Student: How does a nanobody grip a site where hydrophobic side chains and an exposed strand lie among charged residues? The target is the MTTase N-terminal domain of tRNA-2-methylthio-N(6)-dimethylallyladenosine synthase from Protochlamydia amoebophila.

Target: KKFFVKTYGCQMNELDSEIMIGQLENRGLTRSHDENDADLLIFNTCSIRDLAERKVMGKLGKLGLTKQSQAIIGVTGCMANAKKDSLFQKLPHIDFVLGTNNIHDLNHVLDEVLA

Starting nanobody: QVQLVESGGGLVQAGGSLRLSCAVSGRTSRIKAMGWFRQAPGKEREFVATIFLRSGRTLYADSVKGRFTISRDTAKNMVFLQMNSLKIEDTALYYCAVAVILWGEYLIDEEDFAYWGQGTQVTVSS

Computed backbone of the complex, before any changes:
């Protein structure tokens, strides 16, 4: 299976993305730089709510409209601390959410969403 | 939309057993986990158990661990709660709930669950 990771915002998110990429590769997944060619999409965002959050919301909305819903979609990082009801109502196609303190839980979440 | 119907509640003597069932219908393809909560009169609703549907991993509240077992029948979209060694303090309205988003590795808070049943009453007598 292939995975795509897009990181928005600051240096801290880049480090968390590197950790997640390592975990995914250790599970035998191959990184893709094309979101349309991936079975797992992770969008790692910062709590800076302006530009980075709006880019993520636009991207997730597009994925829902393009029938890419066969892919597993995760949101990680600062944006993941948003209120759960708000995120579910706006983007119901998300499969998992991991906050900044829970990036190391990725393998457990993958056990629940991957075959 | 997902609809949940609990059944199997009733009156039972302390030390006895009951098995609760939860039938799930509607758009079930995105369900990630199912859980049971309970609410005793005058108290807040509390977590009882969760089962993750793909892995079968389970979580239990400390107060029921060793006595209650959550299980699933994925072919029939059903979840069960086997309650053994029942105590008077287990008296409550028991709710089935469904999560469609994995909010980390623990799904034990009400906010983690998107859809809820109407509940089934369990009454434990001395």
């Amino acid at each position: 299976k292939k995975f795509f990771v897009k990181t928005y915002g600051c240096q801290m998110n880049e480090l968390d993305s590197e950790i997640m990429i390592g975990q995914l590769e250790n599970r035998g997944l191959t990184r893709s730089h094309d979101e349309n060619d991936a079975d797992l999409l992770i969008f790692n965002t910062c709590s800076i709510r302006d530009l980075a959050e709006r880019k993520v919301m636009g991207k997730l909305g597009k994925l829902g409209l393009t029938k890419q819903s066969q892919a597993i979609i995760g949101v990680t990082g600062c944006m993941a601390n948003a209120k759960k009801d708000s995120l579910f109502q706006k983007l119901p196609h998300i499969d998992f959410v991991l906050g900044t303190n829970n990036i190391h839980d990725l393998n457990h979440v993958l056990d629940e969403v991957l075959a | 939309q997902v609809q949940l119907v609990e059944s199997g509640g009733g009156l039972v003597q302390a030390g006895g057993s009951l098995r609760l069932s939860c039938a799930v219908s509607g758009r079930t393809s995105r369900i990630k986990a199912m859980g049971w909560f309970r609410q005793a009169p005058g108290k807040e609703r509390e977590f009882v158990a969760t089962i993750f549907l793909r892995s079968g991993r389970t979580l239990y509240a400390d107060s029921v661990k060793g006595r209650f077992t959550i299980s699933r029948d994925t072919a029939k979209n059903m979840v069960f709660l086997q309650m053994n060694s029942l105590k008077i303090e287990d008296t409550a309205l028991y709710y089935c709930a469904v999560a469609v988003i994995l909010w980390g590795e623990y799904l034990i808070d009400e906010e983690d669950f998107a859809y809820w049943g109407q509940g089934t009453q369990v009454t434990v007598s001395s």

Tutor: It has to bury the greasy parts while satisfying the polar groups. With each chain numbered sequentially, binder CDR1 meets target D95, CDR2 meets target E112, and CDR3 covers target F88 and pairs with the strand at V97. All structures and outcomes here are computed, with no experimental check.

Student: What do R57K in CDR2 and I101V in CDR3 do?

Tutor: Predicted binding is essentially unchanged, so the parent sequence stays. Valine, one carbon smaller than isoleucine, still rests against target F88, I94 and F96. Binder position 57 only grazes the target, at E112 before and H108 after.

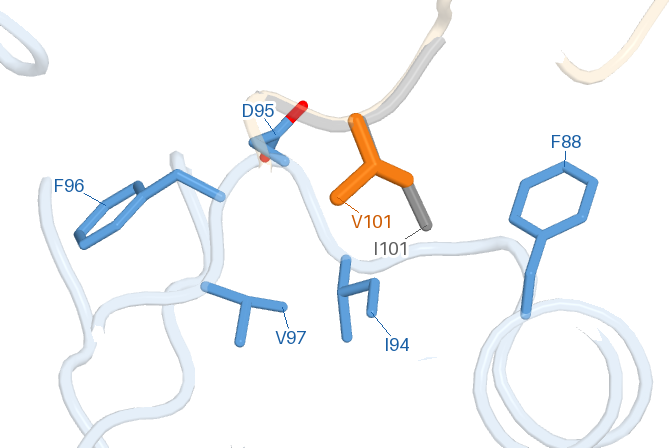
I101V near target F88, I94 and F96, with the old side chain gray, the new one orange and target residues blue. The close-ups each come from a single predicted structure, whose polar contacts are dashed; the text counts only contacts that most of the models share.

Student: And R30K in CDR1 with R54D in CDR2?

Tutor: Predicted affinity is far lower. In the parent, binder R30 forms a salt bridge with target D95, and binder R54 hydrogen-bonds to the backbone of target E112. The variant has no reliable placement. Aspartate may be repelled by E112, but this round cannot separate the swaps.

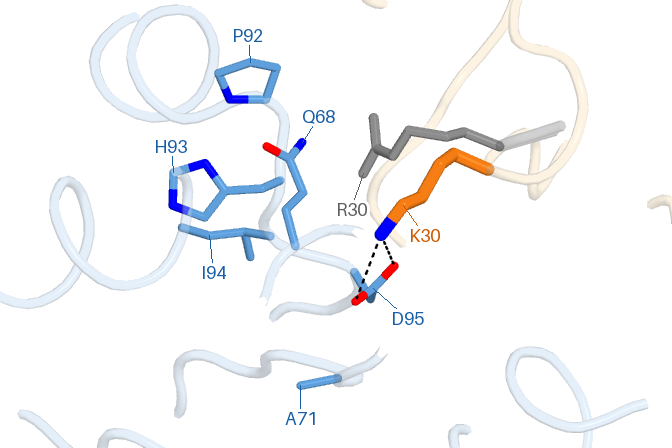
R30K beside target P92, H93, I94 and D95.

Student: What about S55T in CDR2 and A114S in CDR3?

Tutor: The pair ranks better and becomes the parent sequence. Threonine keeps a hydrogen bond to target E112 and adds packing against D111 and E112, plausibly through its extra methyl. Binder A114 touches target F88, whereas the serine finds no stable partner here. Either swap could be responsible.

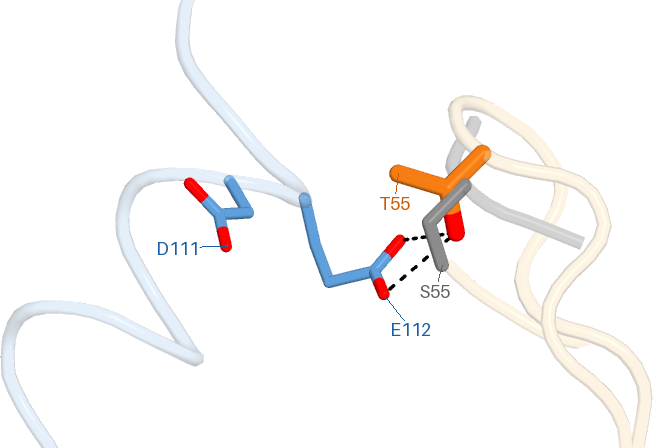
S55T with target D111 and E112.

Student: Suppose F52L in CDR2 comes with V100L in CDR3?

Tutor: That is expected to reduce affinity sharply. Binder position 52 still lies against target E112, and 100 against target F88, while binder L53 and R54 gain backbone hydrogen bonds to E112. These contacts don't explain the drop.

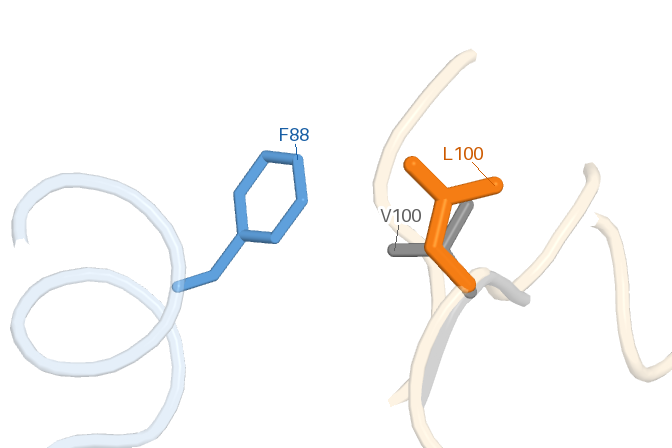
V100L next to target F88.

Student: How do I101Y and G104A fare in CDR3?

Tutor: They rank much worse, and the complex becomes uncertain. In the parent, binder I101 fits against target F88, I94 and F96, and binder G104 skims target V97, L98 and V109. Both swaps add bulk, so crowding at either position is plausible.

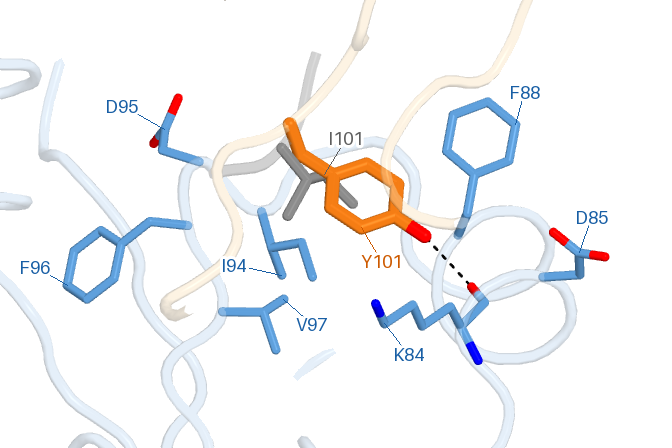
I101Y among target F88, I94, F96 and V97.

Student: What happens with R30L alone?

Tutor: Predicted binding is reduced. The binder's arginine pairs with target D95 and hydrogen-bonds to the backbone of H93 and I94, while leucine makes no lasting contact. A hydrocarbon side chain can replace neither interaction, which probably explains the cost.

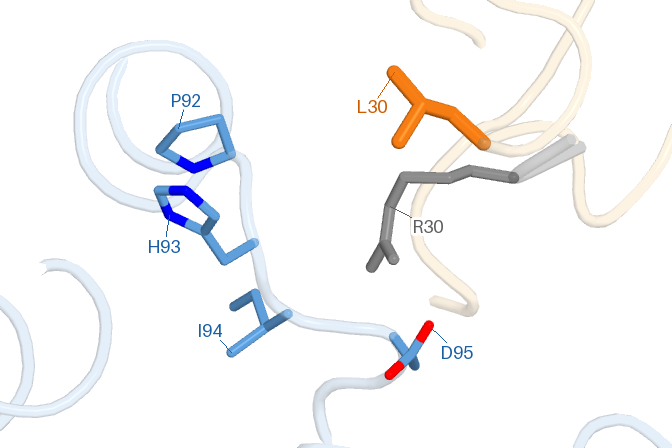
R30L near target H93, I94 and D95.

Student: And F52I together with I101N?

Tutor: The predicted effect is strongly negative, with no trustworthy binding arrangement. The binder gives up the ring that lies on target E112, and a polar amide replaces the hydrocarbon facing target F88 and F96. Burying an unpaired amide is costly, though either swap may be to blame.

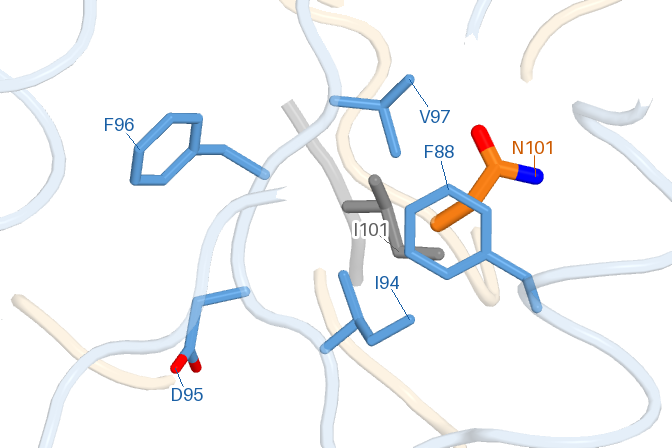
I101N with target F88, I94 and F96.

Student: What of Y106D and L107I in CDR3?

Tutor: Predicted binding is improved, and both join the parent sequence. Neither position touches the target consistently, before or after. Binder L102 even loses its packing on target F96, and binder E105 its hydrogen bond to target H108. The contacts leave the gain unexplained.

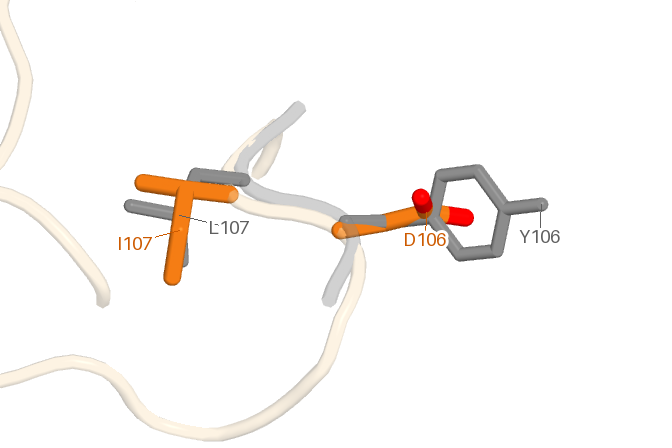
Y106D and L107I, with no target residue close enough to draw.

Student: What does E105K do in CDR3?

Tutor: It is expected to enhance affinity and is carried forward. The binder's glutamate sits close to target D105, one negative charge against another. Lysine keeps the backbone hydrogen bond to D105 and the packing on D105 and H108. No salt bridge appears, so relief of repulsion is the likely benefit.

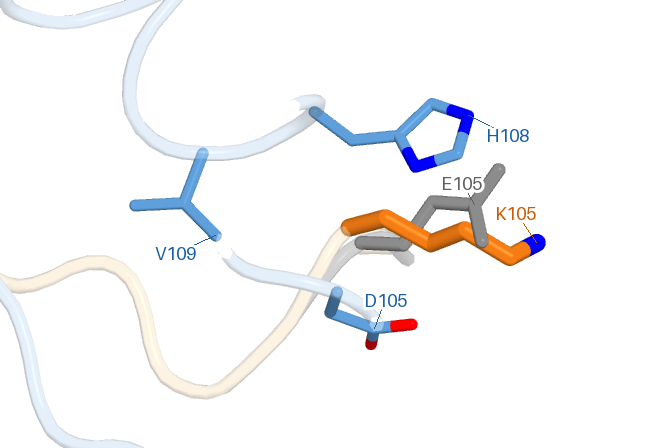
E105K beside target D105, H108 and V109.

Student: How about I101R with L102V?

Tutor: This ranks worse. Arginine hydrogen-bonds to the backbone of target F88 and L91 but loses isoleucine's contact with F96. Valine keeps leucine's backbone pairing with target D95 and V97, trading contact with E112 for V113. Binder V100 leaves target F88, and binder W103 shifts from target K84 and L87 to K83 and F88. The rearranged loop may fit less well, despite a new salt bridge from binder D109 to target K83.

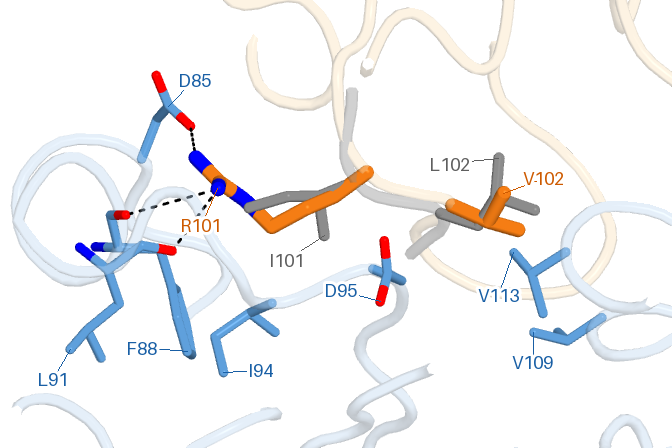
I101R and L102V among target F88, L91, I94, D95, V109 and V113.

Student: And R30K by itself?

Tutor: Predicted affinity is about the same, and the parent keeps arginine. Lysine preserves both the salt bridge to target D95 and the hydrogen bond to the H93 backbone, so either positive side chain seems to serve. That points to R54D in the earlier pair, although the parent has since changed.

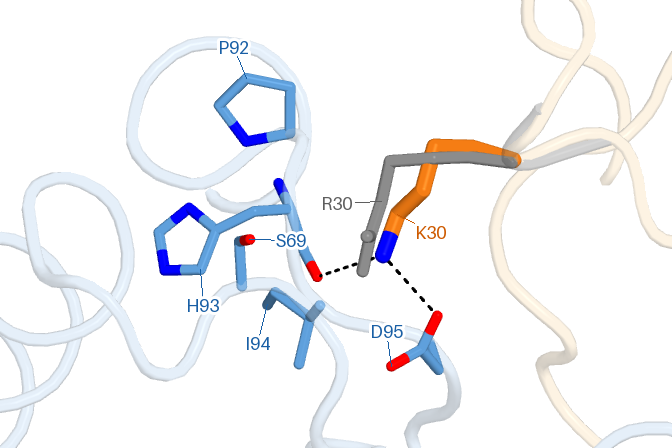
R30K with target H93, I94 and D95.

Student: What comes of G104L?

Tutor: Predicted binding is greatly reduced. Leucine, like glycine, only brushes target V97, N102 and V109, and two backbone hydrogen bonds disappear: binder W103 to target N102, and binder K105 to target D105. Glycine may allow a turn or close approach that a side chain prevents.

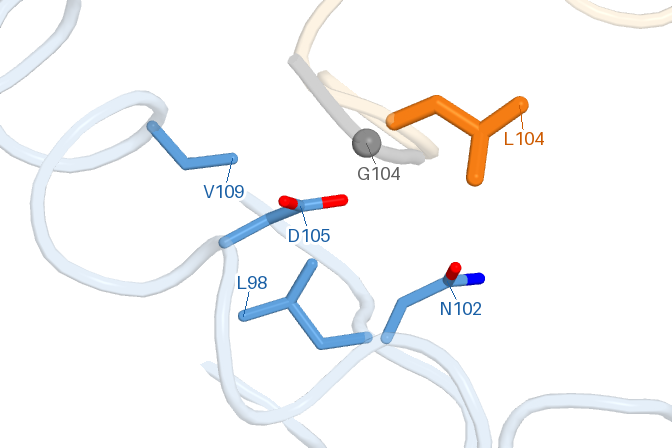
G104L near target L98, N102, D105 and V109.

Student: What about I101F?

Tutor: It ranks far worse. The ring keeps target F88 and reaches I94, D95 and V97, but loses F96. Binder G104 gains backbone pairing with target V97, yet the same W103 and K105 hydrogen bonds vanish, and binder S114 loses the contact it now has with target F88. The larger side chain probably displaces the loop.

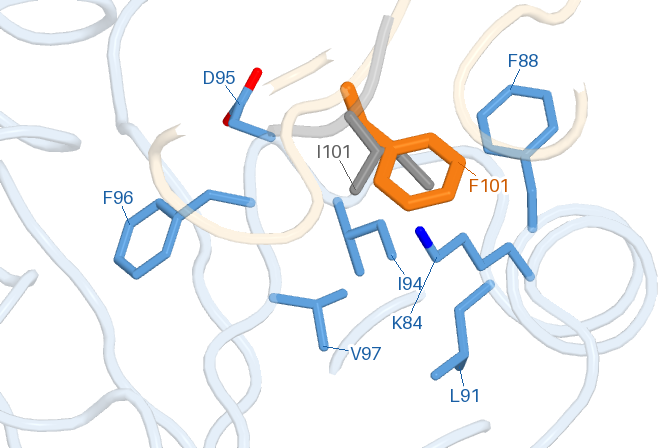
I101F among target F88, I94, D95, F96 and V97.

Student: And K105E with Y115N, both in CDR3?

Tutor: Predicted affinity is much lower. Glutamate again brings negative charge near target D105, despite a hydrogen bond to H108, and asparagine gives up tyrosine's packing on target F88. Binder R57 also loses a salt bridge to target E112. The earlier E105K result suggests the charge matters, but Y115N's share is unknown.

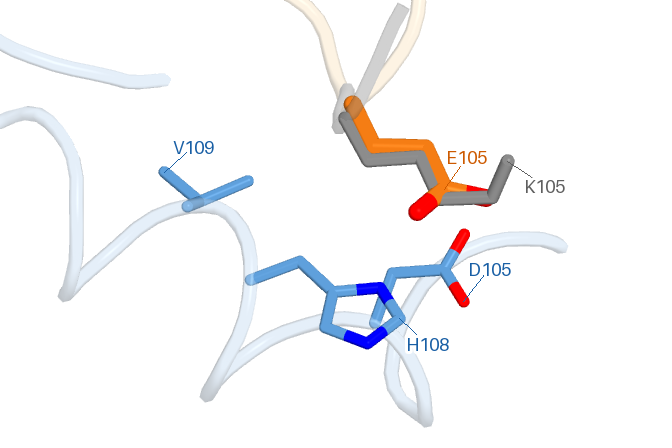
K105E beside target D105, H108 and V109.

Student: What does F52K do?

Tutor: The predicted effect is large and negative. Lysine lies against target E112 as phenylalanine does, but forms no salt bridge, and the backbone hydrogen bonds from binder W103 and K105 are lost. Perhaps the ring supports the arrangement of the binder's loops, which would also fit the leucine and isoleucine variants.

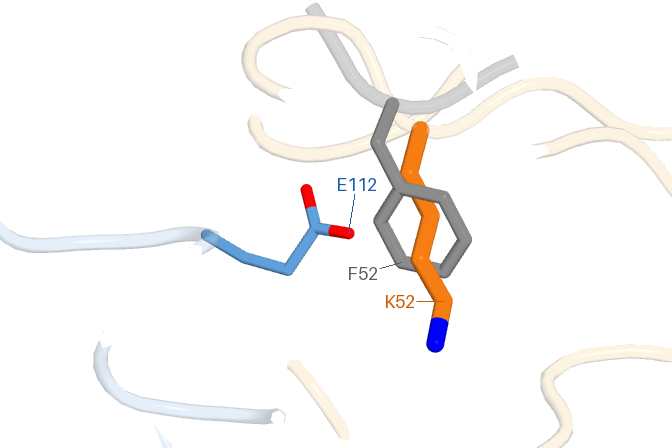
F52K next to target E112.

Student: Which design comes out best overall?

Tutor: The one carrying S55T, A114S, Y106D, L107I and E105K. It ranks far better than the start, and its interface is predicted with confidence.

Final sequence: QVQLVESGGGLVQAGGSLRLSCAVSGRTSRIKAMGWFRQAPGKEREFVATIFLRTGRTLYADSVKGRFTISRDTAKNMVFLQMNSLKIEDTALYYCAVAVILWGKDIIDEEDFSYWGQGTQVTVSS

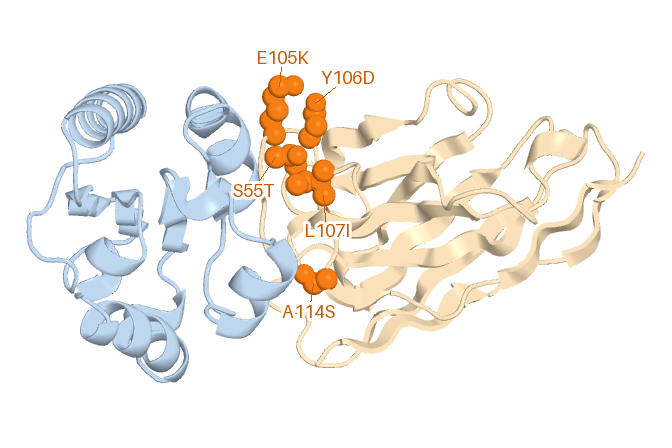
The final complex, with the target pale blue, the binder pale orange and side chains that differ from the start as orange spheres.

Student: So what does this target want from a binder?

Tutor: The predictions favor a compact, branched hydrophobic residue at binder 101, isoleucine or valine, against target F88 and F96, with binder V100 and Y115 also covering F88. Binder L102 pairs with the target backbone at D95 and V97, W103 lies against target K84, L87 and V97, and 104 does best as glycine. They favor arginine or lysine at binder 30 for target D95, and lysine over glutamate at binder 105 near target D105. Binder F52, R54, T55 and R57 surround target E112. Binder K32 and D112 form salt bridges to target D95 and K84, though they, like W103, are never varied. The predictions argue against an aromatic ring at 101, bulk at 104, replacing F52, losing the charge at 30, and acidic side chains facing the target's own acids.